Client: My target is a POTRA domain-containing protein: MKRFLLPAALSALMIAQVHAESFTVSDIRVNGLQRVSAGSVFAALPLNVGDQIDDRRLVEATRSLFKTGFFQDIHLGRDGNVLVIDVVERPSISSIEIEGNKAISTEDLMKGLKQSGLAEGEIFQRATLEGVRNELQRQYVAQGRYSANIETQVTPQPRNRVALKITVNEGTVAAIAHVNVVGNTVFSDEDLTGLFELKEKE

The starting design is a 75-residue minibinder: MKSLYISSSEVEDIDLENLDYEEFEISDDVIARIYEYDDELIVVPYLDGEKVSFSDLFDDEVEAIFDAVLEVLEQ

Backbone model:
């Protein structure tokens, strides 16, 4: 008896969802832009004036805006039939300071950072910084510096910016019973060079 | 129609501790809490138990959070 009643309850819930609210977009208003153009926002939006949209479409629009990498906060709502998009832009990088790097030159490190997307004037993304930190760690370890540690510090600055500080603690070259690592090490210079443009060529 | 508000940095004015929420495991280190407040969904990610913004997450984690938001809306 209880099993028979469950299918009927599911049918009632599906009917209720068919009556979910939607509206026809009469206009789109964007607030909070400083460096990003309105054209960039509209190019990323998967909807247009005249569309009938519901909550699912709003979630997809929000997802599309986040995928641009321009925004740290997004609020989509409505004012009557006007879609209102309020954004907060991600901060830009004001400066990058690197210290403690003796085995790899500052010039080579900065070049690798720039190619990974960390450069003054670029949009800051913490995930990019963590990826760079992990790659630098791997690079020092591959050179026998198994106690190497890369610390990062992000400091807020005026005008929606951040200052980055990368502190390298290189440690010492460990005495290893085997110099040979996994066979890929012989071919690995090209794999690492592309990420940081760090040339190991003699 | 619910407004969608996504950011931990912008929820200081709302007492989240007294709101009902659904919690989703996104990855080994990331969970998302989805609160309903009035006509809004408020999505708050946590990394290692600490409130973070979406800019602190990997792209696949952000995508999984949006999948969870869609699941909540289908209720």
């Amino acid at each position: 008896m209880k099993r028979f009643l469950l299918p009927a309850a599911l049918s009632a819930l599906m009917i209720a969802q068919v009556h979910a609210e939607s509206f026809t977009v009469s206009d789109i208003r964007v607030n909070g832009l400083q460096r990003v153009s309105a054209g960039s926002v509209f190019a990323a939006l998967p909807l247009n004036v005249g569309d009938q949209i519901d909550d699912r479409r709003l979630v997809e629009a929000t997802r599309s805006l986040f995928k641009t990498g321009f925004f740290q906060d997004i609020h989509l709502g409505r004012d009557g039939n006007v879609l209102v998009i309020d954004v907060v832009e991600r901060p830009s990088i004001s400066s990058i300071e690197i210290e403690g790097n003796k085995a790899i030159s500052t010039e080579d490190l900065m070049k690798g950072l720039k190619q990974s997307g960390l450069a003054e004037g670029e949009i800051f993304q913490r995930a990019t910084l963590e990826g760079v930190r992990n790659e630098l760690q791997r690079q020092y370890v591959a050179q026998g510096r198994y106690s190497a540690n890369i610390e990062t510090q992000v400091t807020p600055q005026p005008r929606n910016r951040v200052a980055l500080k990368i502190t390298v603690n290189e440690g010492t070259v460990a005495a290893i019973a085997h110099v040979n690592v996994v066979g890929n090490t012989v071919f690995s210079d090209e794999d690492l060079t592309g990420l940081f443009e760090l040339k190991e060529k003699e | 129609m619910k407004s969608l508000y996504i950011s931990s940095s912008e929820v200081e004015d709302i007492d989240l501790e007294n709101l009902d929420y659904e919690e989703f495991e996104i990855s080994d280190d990331v969970i998302a809490r989805i609160y309903e407040y009035d006509d809004e969904l408020i999505v708050v990610p946590y990394l290692d138990g600490e409130k973070v913004s979406f800019s602190d997450l990997f792209d696949d984690e952000v995508e999984a959070i949006f999948d969870a938001v869609l699941e909540v809306l289908e209720q």

How does it sit?

Consultant: All structures and binding changes here are computed predictions, not measurements. The binder's first strand pairs with a target strand, its L4 and I6 making backbone hydrogen bonds to target L76 and I74. The binder's helix lays F66, V69 and L70 against the target helix around V59. Alongside, binder E63, D67 and E74 form salt bridges with the target's basic R56, R63 and K67.

Client: Does I6->K/E63->W undermine what this parent already does well?

Consultant: Yes, severely, in the prediction. Binder I6 rests against target T62 and F66, while binder E63 pairs with target R63 and K67. The variant has no reliable pose. Burying a charge and removing salt bridges could both hurt, but their effects aren't separated here.

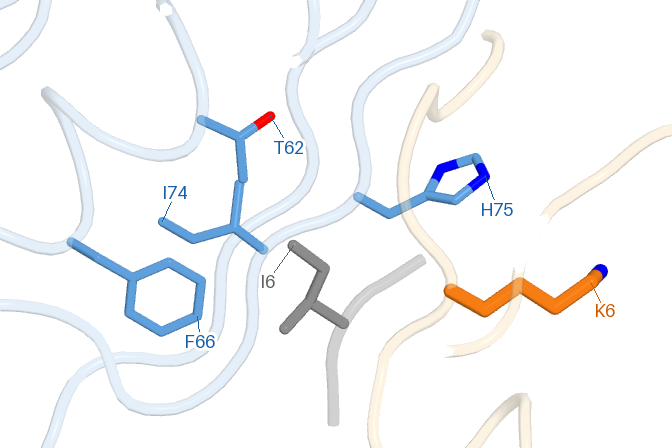
I6->K laid onto the parent's pose, with the old side chain gray, the new one orange, and target T62, F66, I74 and H75 blue. Each close-up shows one of several predicted models, with close polar atoms joined by dashes; the discussion ignores those that don't recur across predictions.

Client: Does K2->Y bring about stronger binding?

Consultant: No, predicted binding roughly matches the parent's. This loop residue hydrogen-bonds to target D55 through its backbone, which tyrosine does too. The pose shifts, and binder D56 stops packing against target R126, at no evident cost.

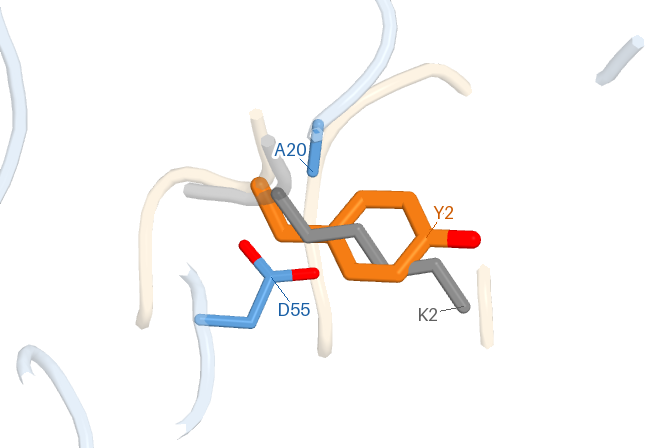
K2->Y near target A20 and D55, with the parent laid onto the new pose.

Client: How would binding shift with F58->M/F66->D?

Consultant: It is predicted to weaken sharply. Binder loop residue F58 touches target A127, and binder F66 nestles among target V59, T62, R63 and F66. No dependable pose remains. A short, charged aspartate seems ill suited to that largely nonpolar patch, though methionine may contribute.

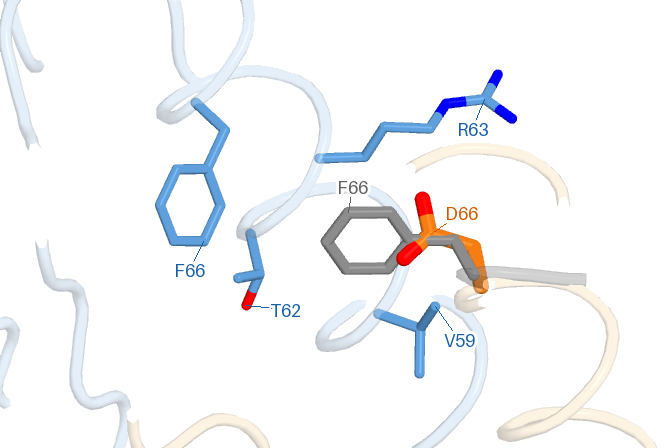
Binder F66->D with target V59, T62, R63 and F66.

Client: Would D67->Y/E74->D count as affinity-maturing?

Consultant: No, computed affinity stays flat. On the binder's helix, Y67 only grazes target R63, giving up a salt bridge, while D74 keeps the one to target R56. Binder L4 also loses contact with target T62. The bridge at 67 appears dispensable.

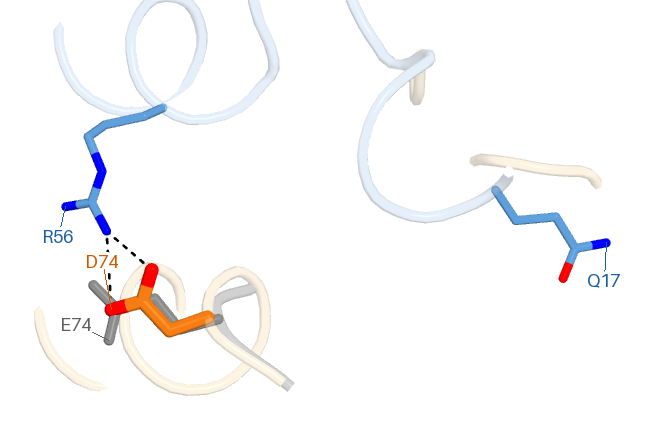
E74->D with target Q17 and R56.

Client: Does E74->S undermine the parent?

Consultant: No, it is expected to keep pace. Serine hardly reaches target R56, so the salt bridge goes. Near the end of the binder's helix, that pairing may gain little over contact with water.

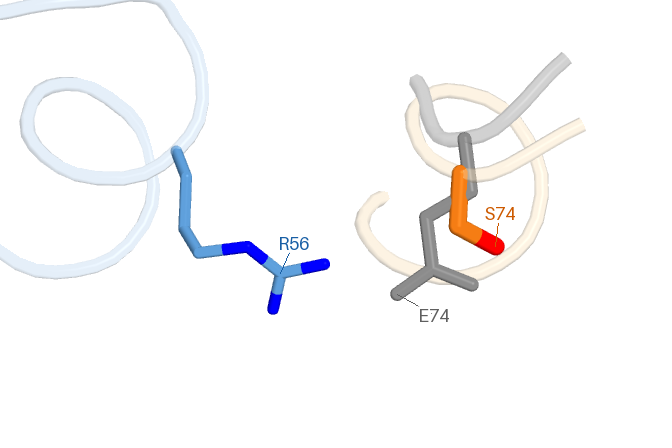
E74->S beside target R56, with the parent laid onto the new pose.

Client: Does E63->R/L73->E give stronger binding?

Consultant: No, modelled binding weakens greatly, and the binder's placement becomes uncertain. Arginine would face target R63 and K67, which attract the original glutamate. Meanwhile, an acid replaces the leucine lying against target D55. Repulsion at either site is plausible.

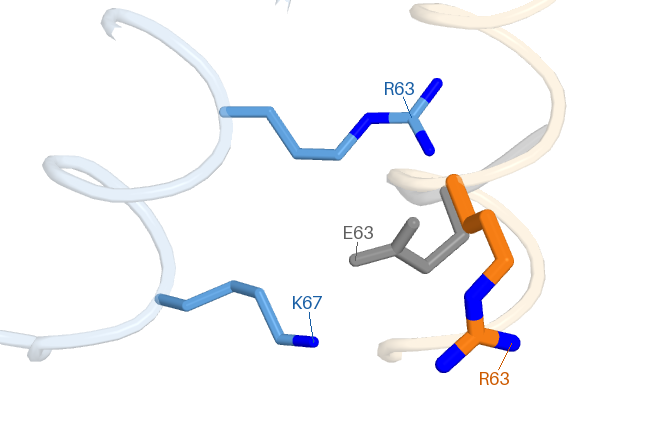
E63->R laid onto the parent's pose, with target R63 and K67.

Client: How would binding shift if the binder took on M1->H?

Consultant: No real shift is predicted. The terminal methionine contacts target F23, L58 and R78, whereas histidine keeps only R78. That suggests the nonpolar contacts at this tip add little.

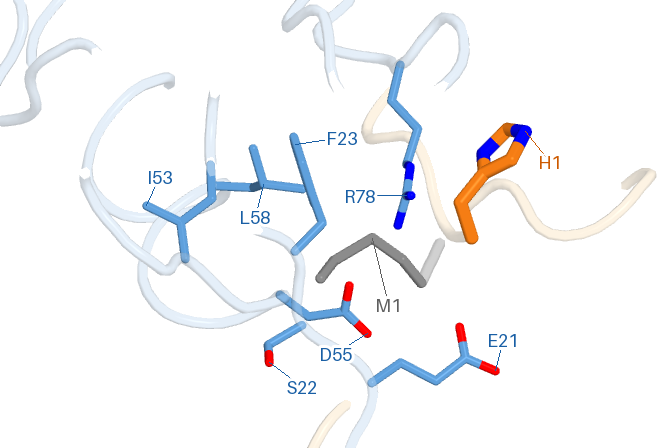
M1->H with target residues including F23, L58 and R78.

Client: Would E10->Y/F66->D mature affinity?

Consultant: No, it erodes predicted affinity badly, leaving no trustworthy pose. Binder loop residue E10 only brushes target V88, so suspicion falls on losing the binder's F66 ring from the target helix. Both variants containing F66->D fare very poorly, although neither isolates it.

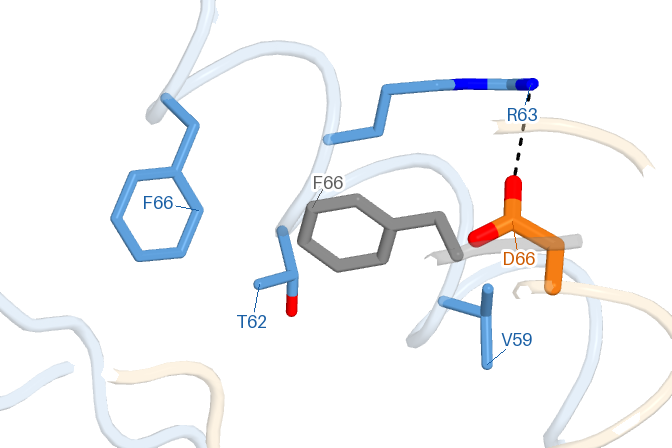
Binder F66->D amid target V59, T62, R63 and F66.

Client: Does E63->A alone undermine the parent?

Consultant: Yes, predicted binding is weaker, and the pose is unsettled. Alanine suits a helix and adds no bulk, so the likeliest cause is losing the salt bridges to target R63 and K67.

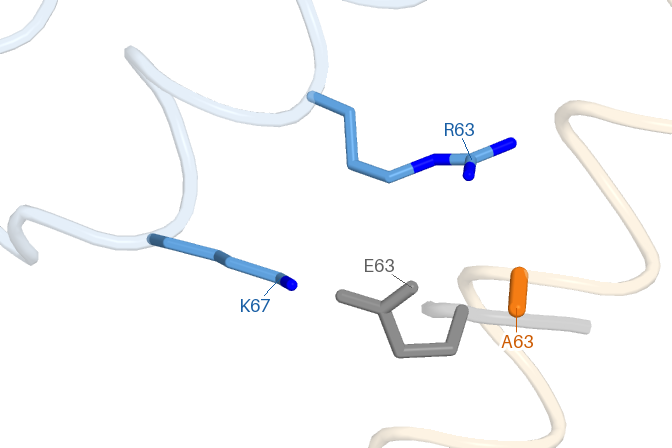
E63->A with target R63 and K67.

Client: Does E63->Y bring about stronger binding?

Consultant: No, computed binding weakens, again without a clear pose. An aromatic ring can lie against arginine or lysine, but apparently cannot replace a negative charge beside target R63 and K67.

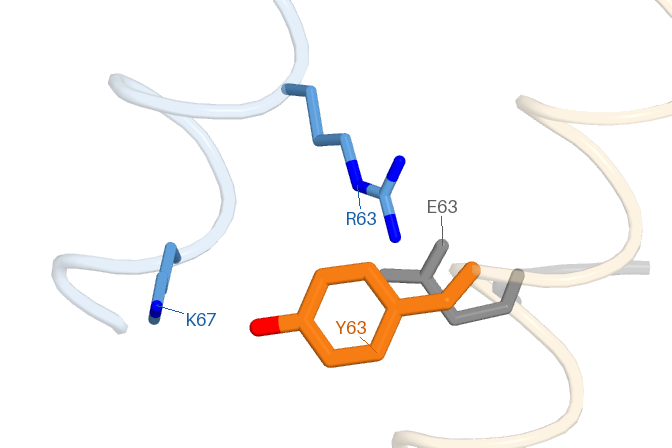
E63->Y with target R63 and K67.

Client: How would binding respond to Q75->E?

Consultant: It is expected to stay level. Neither side chain makes lasting contact with the target from the binder's last position. A backbone hydrogen bond appears from binder M1 to target E21, without apparent benefit.

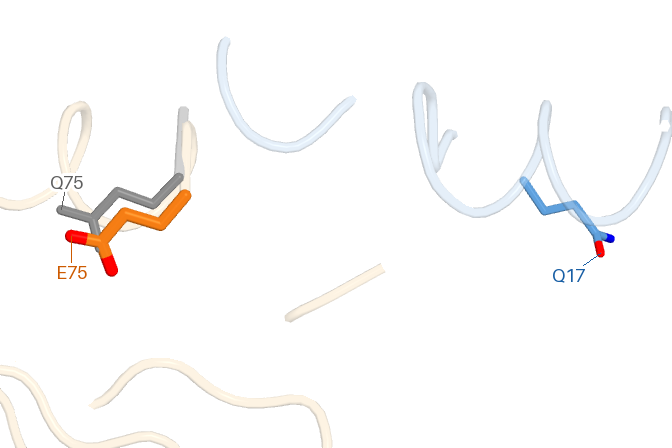
Q75->E with target Q17.

Client: Would F58->M/E63->F be an affinity-maturing change?

Consultant: No, modelled affinity falls, and the binder cannot be placed with confidence. It loses the ring that meets target A127 and the acid that meets target R63 and K67. The other results at binder position 63 suggest that losing the acid could suffice; methionine's share is unknown.

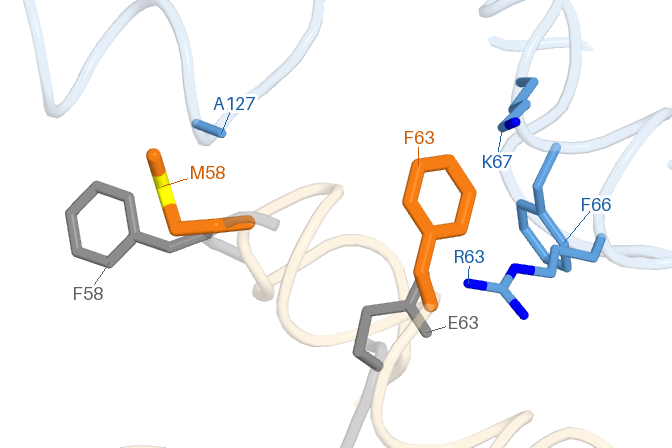
F58->M/E63->F with target R63, F66, K67 and A127.

Client: Does S3->G undermine what the parent does well?

Consultant: No, it builds on it, with a large predicted gain, and this variant becomes the parent. Binder S3, just before the first strand, skims target H75, L76 and G77; glycine skims only the latter two. The pose shifts, however, and new hydrogen bonds run from the backbones of binder M1, K2 and S8 to target D55, R78 and D73, respectively. Binder M1 stops packing against R78. Glycine's flexibility may let the chain settle better along the target strand.

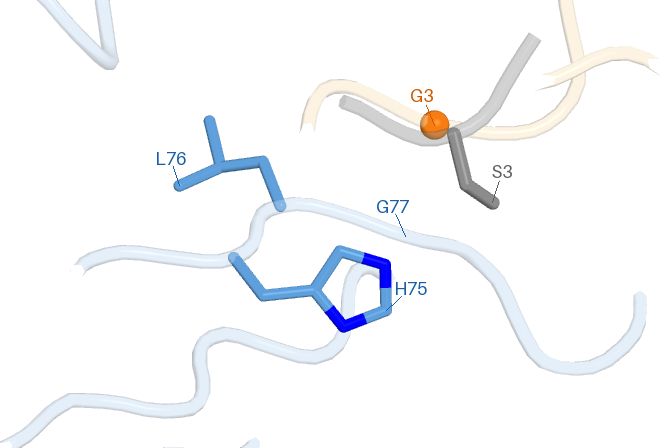
S3->G with target H75, L76 and G77.

Client: Does F54->Y bind more strongly than this new parent?

Consultant: No, predicted binding weakens. Either ring in this binder loop rests on target F66, so the contacts don't explain the loss. Perhaps the added hydroxyl is costly to shield from water.

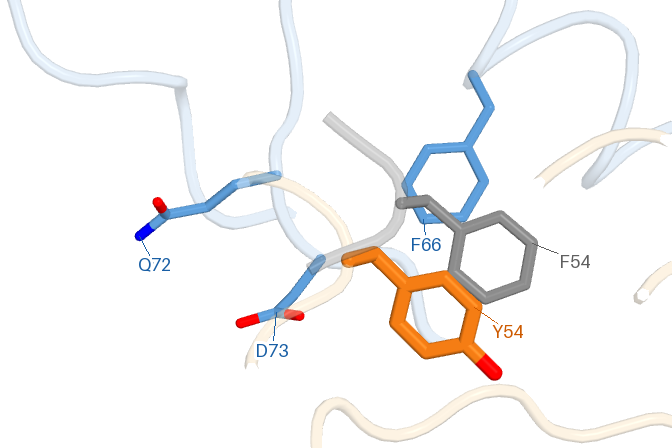
F54->Y with target F66, Q72 and D73.

Client: How would binding shift with I6->L?

Consultant: Probably not at all, by the prediction. Leucine keeps the packing against target T62 and the backbone bond to target I74, as befits a similar nonpolar residue. Elsewhere, binder E36 gains contact with target V18, and binder S7 loosens from target D73. The parent stays.

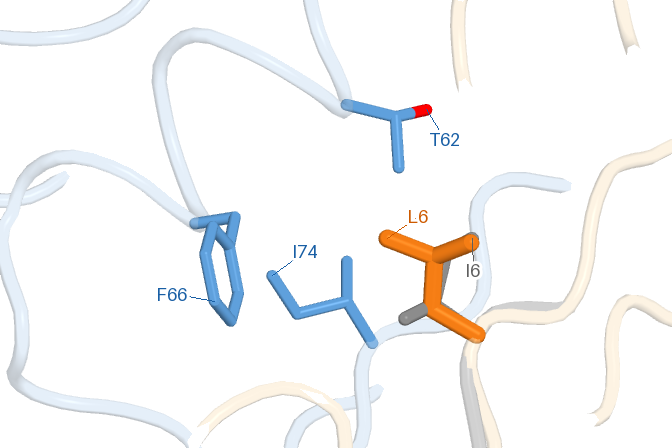
I6->L with target T62, F66 and I74.

Client: Would S8->G/S55->M be considered affinity-maturing?

Consultant: Yes, computed affinity improves, and both loop substitutions are carried forward. Binder S55 meets only target R90, while the longer methionine also reaches Q72 and P91. Binder G8 loses the backbone bond to target D73. Elsewhere, binder Y5 and E22 gain packing against target I74 and I15, and binder K2 loses its bond to target R78. Methionine's wider reach is a plausible cause, but neither substitution appears alone.

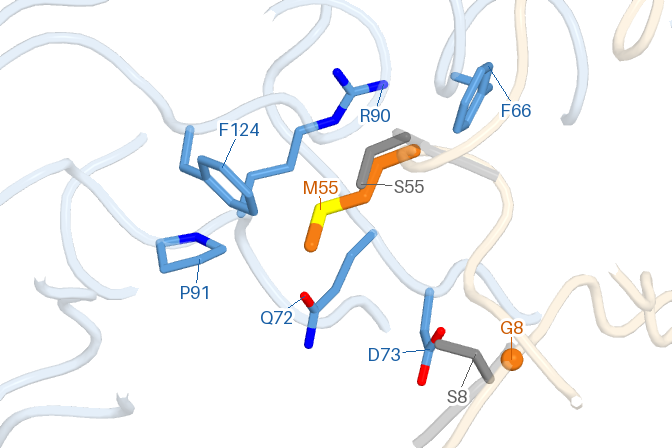
S8->G/S55->M with target residues including Q72, D73, R90 and P91.

Client: Does S7->A undermine that parent?

Consultant: No, it keeps pace in the prediction, though it isn't adopted. Serine and alanine at this strand position both scarcely touch target D73, so the hydroxyl seems unnecessary here. Binder Y5 and D39 lose packing against target I74 and V18 without clear cost.

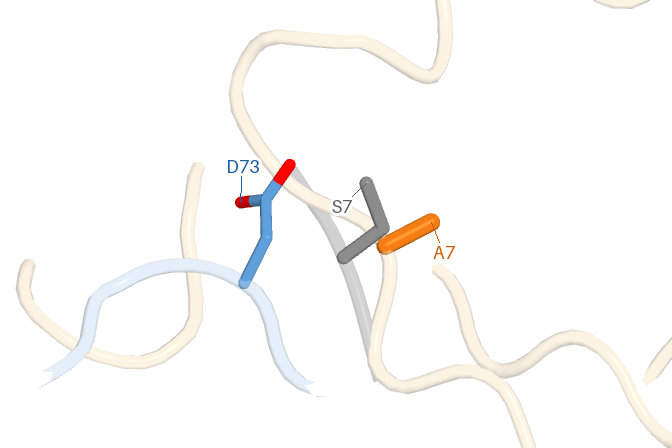
S7->A with target D73.

Client: Which design comes out best overall?

Consultant: The one carrying S3->G/S8->G/S55->M, which has a confidently modelled interface and is predicted to bind far better than the start: MKGLYISGSEVEDIDLENLDYEEFEISDDVIARIYEYDDELIVVPYLDGEKVSFMDLFDDEVEAIFDAVLEVLEQ

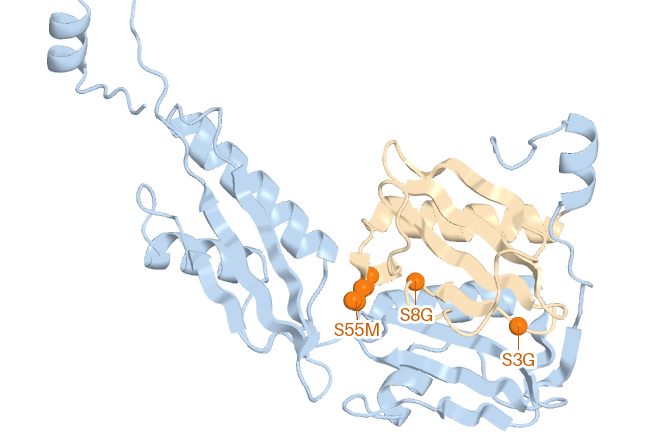
The final complex, with the target pale blue, the binder pale orange, and S3->G/S8->G/S55->M as orange spheres.

Client: So what does this target want from a binder?

Consultant: The predictions favor a strand paired with target I74 and L76, with nonpolar side chains at binder positions 4 and 6 and glycine at 3, the clearest single gain. On the binder's helix, they favor glutamate at 63, facing target R63 and K67, and probably a large hydrophobic residue at 66. In its loops, they prefer phenylalanine to tyrosine at 54, and methionine at 55 together with glycine at 8.

Binder positions 1, 2, 7, 67, 74 and 75 tolerate the substitutions tried, so the salt bridges do not all seem to matter equally. The predictions argue against removing the acid at 63 and, less certainly because those substitutions come in pairs, against lysine at 6, aspartate at 66 or glutamate at 73.